Researcher: What is the target, and where is its site?

Modeller: It is a prophage protein from Enterobacteriaceae, possibly one domain of it. The site spans strands, helices and adjoining loops. Every structure and binding effect here is predicted, not measured.

Researcher: The target sequence is: MIVPVDAERDEQGYWTHPALSGSGCESAADFHDWLSSQGLQCFVMCMCDEAPELFSVRSGGEEPDARDWMPEPPDDDGWFLGSVHDTRYGPACYWLRHIRTG

The starting antibody Fv is: VH: QVQLQQSGPRLVRPSQTLSLTCAISGDSITEGNVYWSWIRQSPSRGLEWLGRTYYDSRWHNDYAVSVKSRITVNPDTSRNQFTLQLNSVTPEDTALYYCARFYYPDTFRDVDQAYWGQGTLVTVSS VL: QSALTQPASVSGSPGQSITISCTGTSSVDLGNNYASWYQQHPDKAPKVLLYENNTIFSGVSSRFSGSKSGNTASLTISGLQAEDQADYHCSSVDSSNLLVFGGGTKLTVL

A model of the two together, with the target as the first chain:
Amino acid sequence: MIVPVDAERDEQGYWTHPALSGSGCESAADFHDWLSSQGLQCFVMCMCDEAPELFSVRSGGEEPDARDWMPEPPDDDGWFLGSVHDTRYGPACYWLRHIRTG
Amino acid sequence: QVQLQQSGPRLVRPSQTLSLTCAISGDSITEGNVYWSWIRQSPSRGLEWLGRTYYDSRWHNDYAVSVKSRITVNPDTSRNQFTLQLNSVTPEDTALYYCARFYYPDTFRDVDQAYWGQGTLVTVSS
Amino acid sequence: QSALTQPASVSGSPGQSITISCTGTSSVDLGNNYASWYQQHPDKAPKVLLYENNTIFSGVSSRFSGSKSGNTASLTISGLQAEDQADYHCSSVDSSNLLVFGGGTKLTVL
Repeated sequence: MIVPVDAERDEQGYWTHPALSGSGCESAADFHDWLSSQGLQCFVMCMCDEAPELFSVRSGGEEPDARDWMPEPPDDDGWFLGSVHDTRYGPACYWLRHIRTG
Repeated sequence: QVQLQQSGPRLVRPSQTLSLTCAISGDSITEGNVYWSWIRQSPSRGLEWLGRTYYDSRWHNDYAVSVKSRITVNPDTSRNQFTLQLNSVTPEDTALYYCARFYYPDTFRDVDQAYWGQGTLVTVSS
Repeated sequence: QSALTQPASVSGSPGQSITISCTGTSSVDLGNNYASWYQQHPDKAPKVLLYENNTIFSGVSSRFSGSKSGNTASLTISGLQAEDQADYHCSSVDSSNLLVFGGGTKLTVL
């Protein structure tokens, strides 16, 4: 059973949960199969939506990284961080939660 | 943020061609891994996927069997938009038409949500 | 009819949990494909709730969850609220990897 792990984010603010890193996921299909196999659901947050101010403060022509982004989990209980990573729209994070039986 | 803005006539006579346009902002129509799609909705049929165009080394098209003989979906890269043409329409083609953007990622880290246009109600009648 | 089978309607009271089913037909194998779920309020375009079984995007309540067992996918809404009253559509792909939809389910919150 996958448990929350304190994120040791790198200089750019990126991190991936060890269980996800060790899963061998590469494709979207791999990830969706992995989520199902672990009984997990995923909540996707994008920095551009959650912290738009970080884009306006960081200028210089390059896309911002995640170093100043402190994403907060969704309001419900049980969410733990799965990853913080770069996307074509800037940084995003995946929150993971065990699917509730009920 | 990606936005899809639809335009086109709302009334079309039977046997004519229905033509709709979907303009894209916040993304490029040549974005890889995107299906630029048309979907319609009616009380009798619900949501019905019609077809798509997408770029993967070249432009590709796929169409629903039900309309394959009458449909064309074309990209217009110079205007950053794509179009629906449905020939030889009948009253059964009366529906609310949506364009939509569906992303199909190569990697699990690059997922994106679907985006839909605002919808265009097209009535086919004399 | 629809490539995916959904109940025509379901109902629940505020605070309850409800589940909407989506079952594959002969042309759509949900055992080997993922289901996505869309919410549609009156006079609005559909909005994605769950992408490929159980992925939620920002702007969607975490009260929505999905599961799949055999050829049936399920959408569960916990802590039902008045604003959840809407039409719900499941989607997947057919054997040619083309998008298909269920017939839709009207959720009434009493």

Modeller: Numbering is sequential along each chain. Binder residues carry VH or VL; unlabelled residues are the target's.

Researcher: If VH Phe108His were built, would it beat the starting design?

Modeller: Probably not; it is predicted to fall far short. This CDR-H3 phenylalanine nestles against Leu20, Cys25, Glu26 and Phe31, its backbone hydrogen-bonding to Glu26 and Tyr94. Histidine, perhaps too small and polar for this pocket, yields no reliable complex.

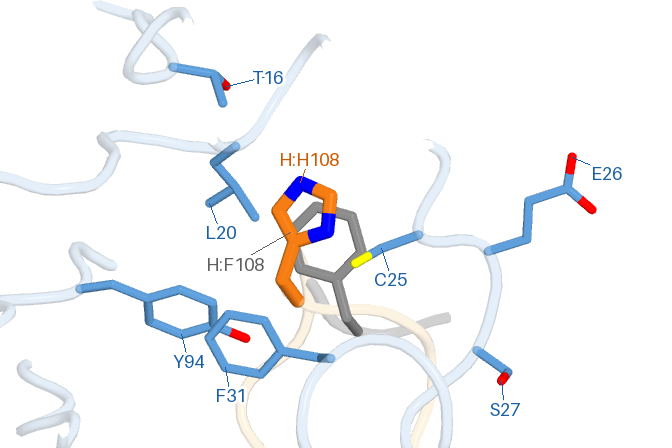
VH Phe108His, old side chain gray and new orange, with target residues including Leu20, Phe31 and Tyr94 in blue. The close-ups each come from a single predicted structure, whose polar contacts are dashed; a bond that most other predictions lack is treated as absent in the text.

Researcher: Does VH Arg101Trp make a weaker binder?

Modeller: Not weaker, just about equivalent in the prediction. This CDR-H3 arginine hydrogen-bonds to Tyr89 but sits near the like-charged Arg88. Tryptophan rests against Tyr89, so relieved repulsion may offset the lost bond.

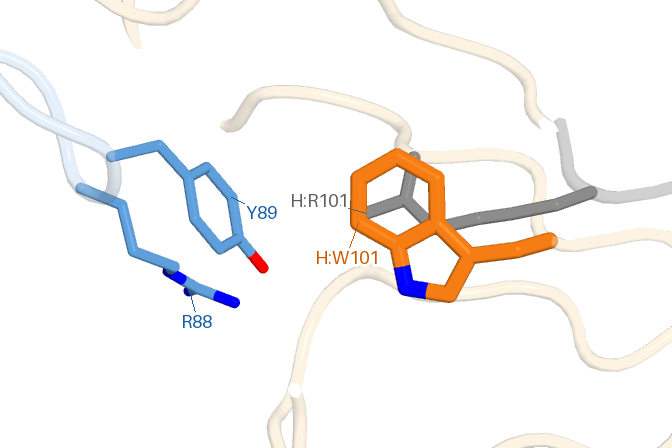
VH Arg101Trp with target Arg88 and Tyr89.

Researcher: True or false: VH Pro105Tyr binds less well than the running best.

Modeller: True, far less well, as modelled. Proline touches Ala28; with tyrosine, the binder cannot be placed with confidence. CDR-H3 may need proline's rigidity or compactness.

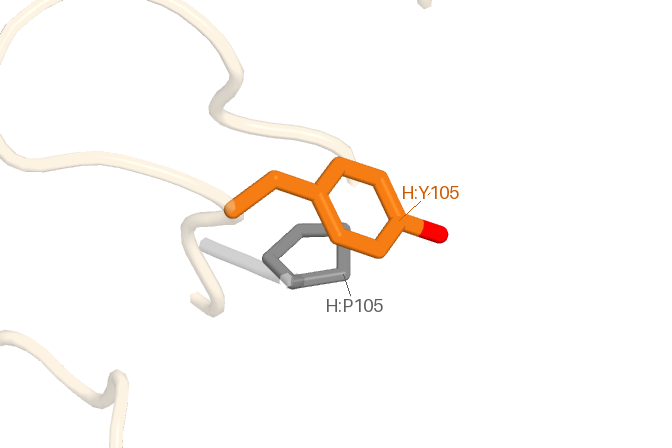
VH Pro105Tyr, the old binder overlaid on the new pose, with no target residue close enough to draw.

Researcher: Would VH Phe108Gly disrupt binding?

Modeller: Yes, predicted binding is severely disrupted. No dependable arrangement emerges, plausibly because glycine removes the ring lying against Leu20 and Phe31 and loosens the loop.

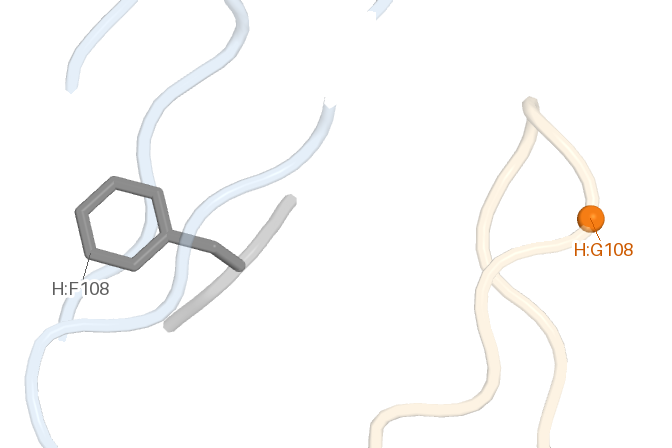
VH Phe108Gly, the old binder overlaid on the new pose, with no target residue in range.

Researcher: Would VL Thr55Tyr beat the running best?

Modeller: Probably not; they are predicted to be about even. In CDR-L2, threonine contacts Cys42, while tyrosine also reaches Phe31, Val44 and Tyr94. The contacts don't explain why this brings no gain.

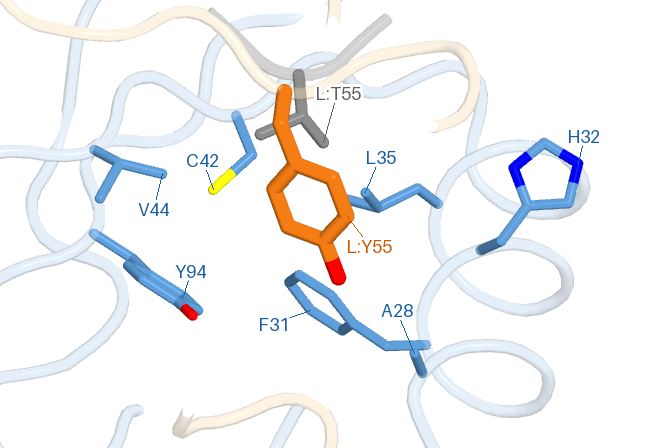
VL Thr55Tyr with target residues including Phe31, Cys42, Val44 and Tyr94.

Researcher: Does VH Asp110Gln weaken binding?

Modeller: No, computed binding is similar. This CDR-H3 position trades a salt bridge with Arg88 for a hydrogen bond to its backbone and contact with Thr87, apparently a fair exchange.

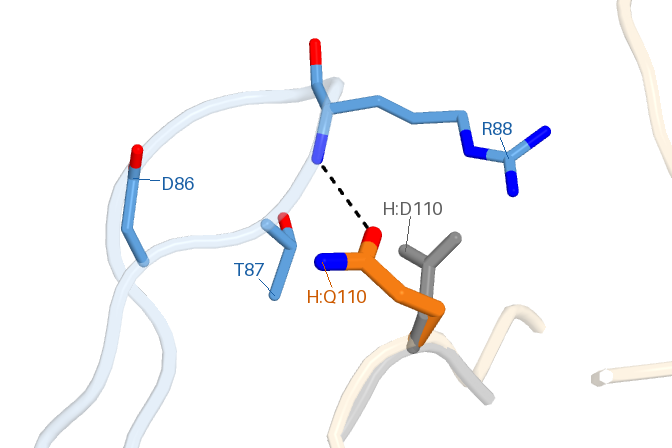
VH Asp110Gln with target Asp86, Thr87 and Arg88.

Researcher: True or false: VH Phe108Arg falls behind the running best.

Modeller: True, predicted binding is far worse. The phenylalanine's contacts give way to an uncertain placement; its largely nonpolar pocket probably suits a charge poorly.

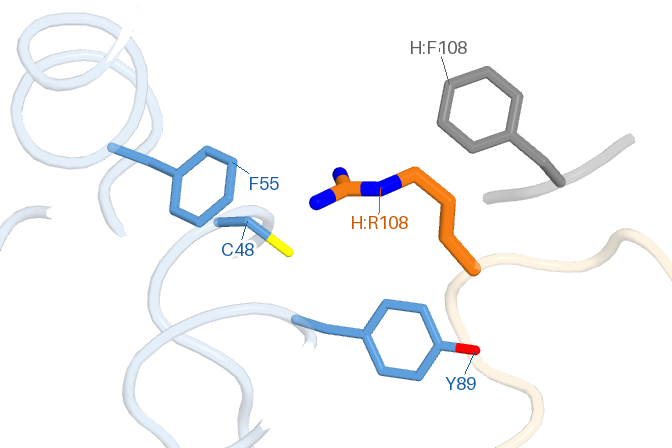
VH Phe108Arg, the old binder overlaid on the new pose, with target Cys48, Phe55 and Tyr89.

Researcher: Would VH Tyr103Trp/VL Phe57Val disrupt binding?

Modeller: Yes, it is expected to weaken. In CDR-H3, tryptophan lies against Arg88 and Tyr89 but lacks tyrosine's hydrogen bond to Arg88. In CDR-L2, valine only grazes Val44, where phenylalanine packs. Neither change can be blamed alone.

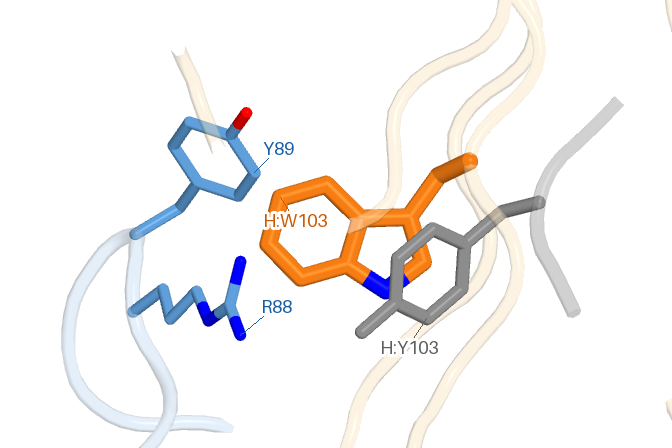
VH Tyr103Trp with target Arg88 and Tyr89.

Researcher: If built, would VL Ser58Leu outdo the running best?

Modeller: Probably not; they are modelled as roughly level. Serine's hydrogen bonds to Val44 and Glu50 disappear, as does VL Asn54's to Cys42. New VH contacts with Arg88 and Tyr89 may compensate.

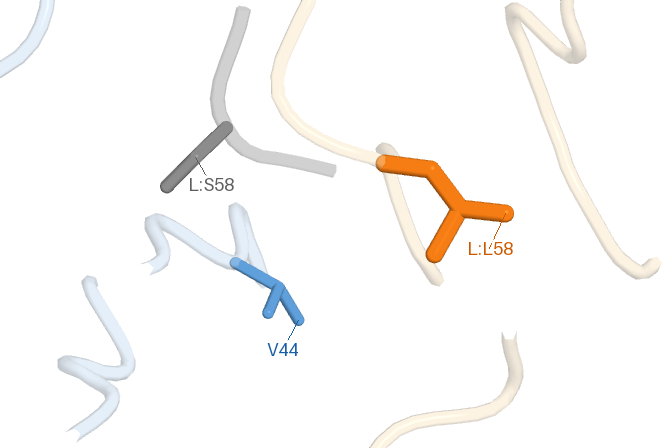
VL Ser58Leu, the old binder overlaid on the new pose, with target Val44.

Researcher: Is VH Tyr103Thr a weaker binder?

Modeller: No, about equivalent by prediction. Threonine gives up tyrosine's hold on Arg88 and touches Tyr89 instead, so the ring seems dispensable.

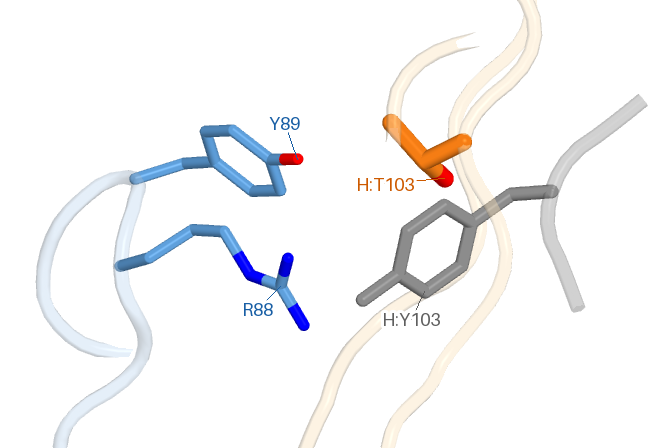
VH Tyr103Thr with target Arg88 and Tyr89.

Researcher: True or false: VH Val34Asp binds less well than the running best, still the starting design.

Modeller: False; it is predicted to bind better and becomes the running best. This CDR-H1 valine has no lasting target contact, whereas aspartate forms a salt bridge with Arg88, as VH Asp27 now does too. That charge pairing may outweigh lost VL contacts with Cys42 and Asp76.

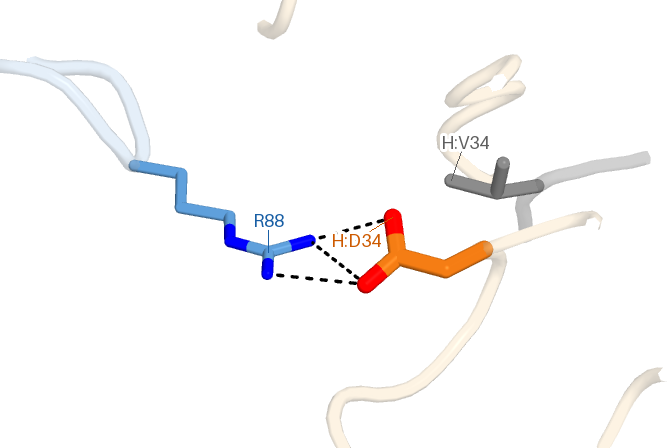
VH Val34Asp with target Arg88.

Researcher: Would adding VH Phe108Trp disrupt binding?

Modeller: No, it enhances predicted binding and is carried forward. Tryptophan keeps phenylalanine's contacts and adds packing against Thr16, Ser83, His85 and Tyr94. Given histidine, glycine and arginine, the pocket seems to prefer a large hydrophobic ring.

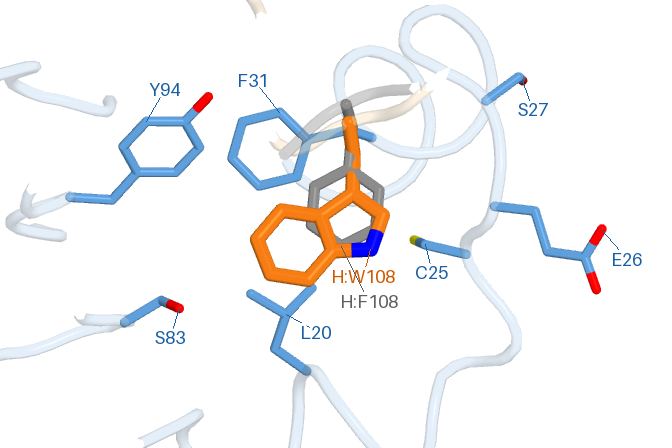
VH Phe108Trp with target residues including Leu20, Phe31, Ser83 and Tyr94.

Researcher: Would VL Asn53Asp/Phe57Gln beat that running best?

Modeller: Most likely, yes; modelled binding improves, and both CDR-L2 changes stay. Asparagine merely brushes Ser36, while aspartate hydrogen-bonds to His32. Glutamine largely surrenders phenylalanine's contact with Val44, which VH Val111 regains. The credit cannot be divided between them.

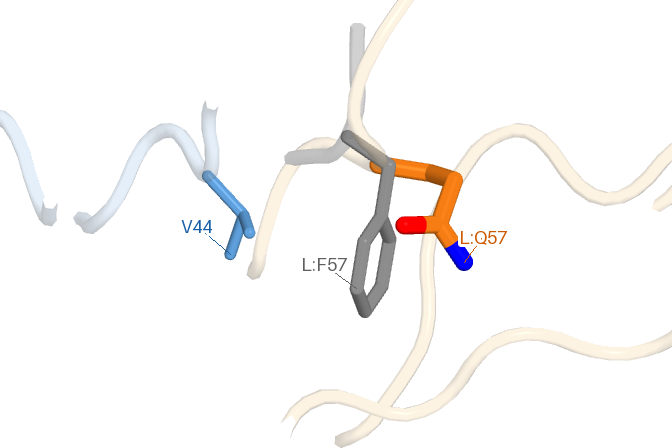
VL Phe57Gln with target Val44.

Researcher: Does VH Asp34Leu make the binder weaker?

Modeller: Not weaker, just comparable in the prediction, so aspartate stays. Leucine loses the salt bridge and hardly reaches Arg88, but VH Glu31 forms one instead. The acidic partner may be interchangeable.

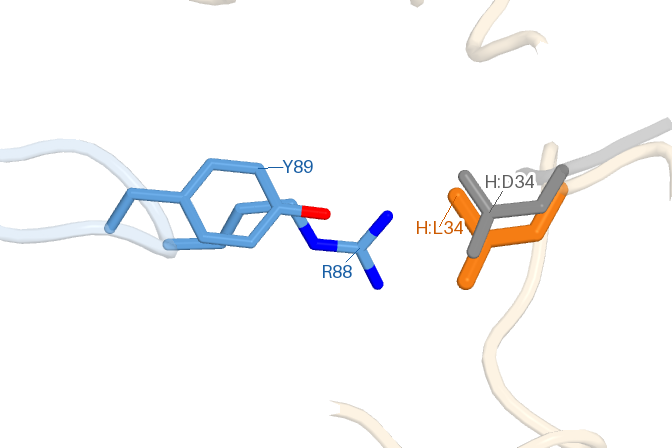
VH Asp34Leu with target Arg88 and Tyr89.

Researcher: True or false: VH Val111Arg no longer matches the running best.

Modeller: True, it is expected to bind less well. This CDR-H3 valine sits against Val44 and Cys46; arginine meets Phe31 and Tyr94 instead, probably bringing charge into nonpolar surroundings.

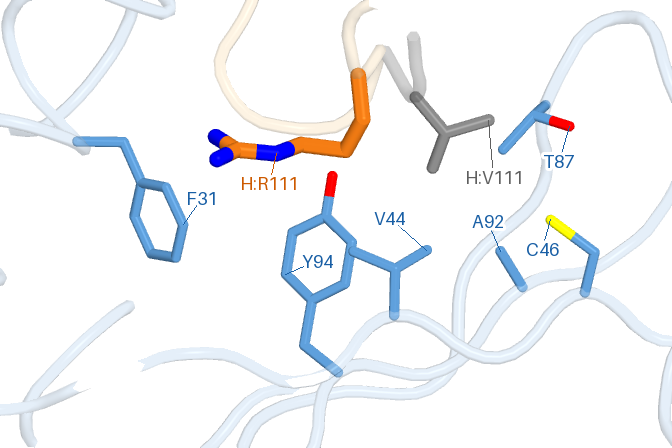
VH Val111Arg with target residues including Phe31, Val44, Cys46 and Tyr94.

Researcher: Which design is best overall?

Modeller: The one with VH Val34Asp/Phe108Trp and VL Asn53Asp/Phe57Gln. It is predicted to bind far better than the start, with a confidently modelled interface.

Its sequence is: VH: QVQLQQSGPRLVRPSQTLSLTCAISGDSITEGNDYWSWIRQSPSRGLEWLGRTYYDSRWHNDYAVSVKSRITVNPDTSRNQFTLQLNSVTPEDTALYYCARFYYPDTWRDVDQAYWGQGTLVTVSS VL: QSALTQPASVSGSPGQSITISCTGTSSVDLGNNYASWYQQHPDKAPKVLLYEDNTIQSGVSSRFSGSKSGNTASLTISGLQAEDQADYHCSSVDSSNLLVFGGGTKLTVL

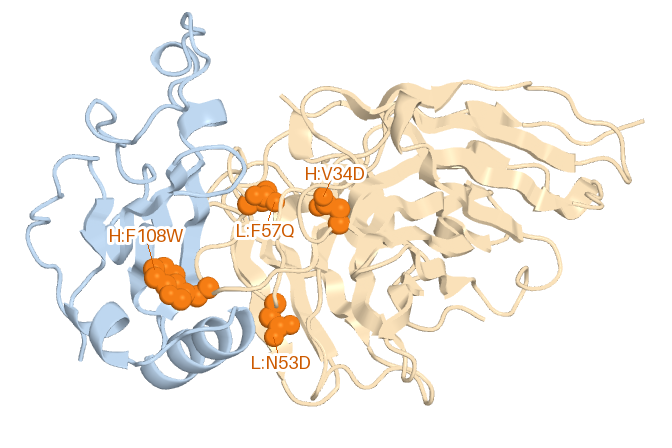
The final complex, target pale blue and binder pale orange, with side chains differing from the start as orange spheres.

Researcher: What does this target want from a binder?

Modeller: The predictions favor a large hydrophobic aromatic at VH 108, preferably tryptophan, among Leu20, Phe31 and Tyr94. They support it with VH Pro105 against Ala28 and a small nonpolar residue, VH Val111, against Val44 and Cys46. They also favor CDR-H1 acids facing Arg88, though not necessarily at VH 34.

CDR-L2 pairs its backbone with the strand at Cys42 and Val44. There, VL Asp53, bonding to His32, and VL Gln57 are favored as a pair. VH 101, 103 and 110 and VL 55 and 58 each tolerate the single change tried, and extra contact alone need not help. The changes to avoid are histidine, glycine or arginine at VH 108, tyrosine at VH 105 and arginine at VH 111, along with the VH Tyr103Trp/VL Phe57Val combination.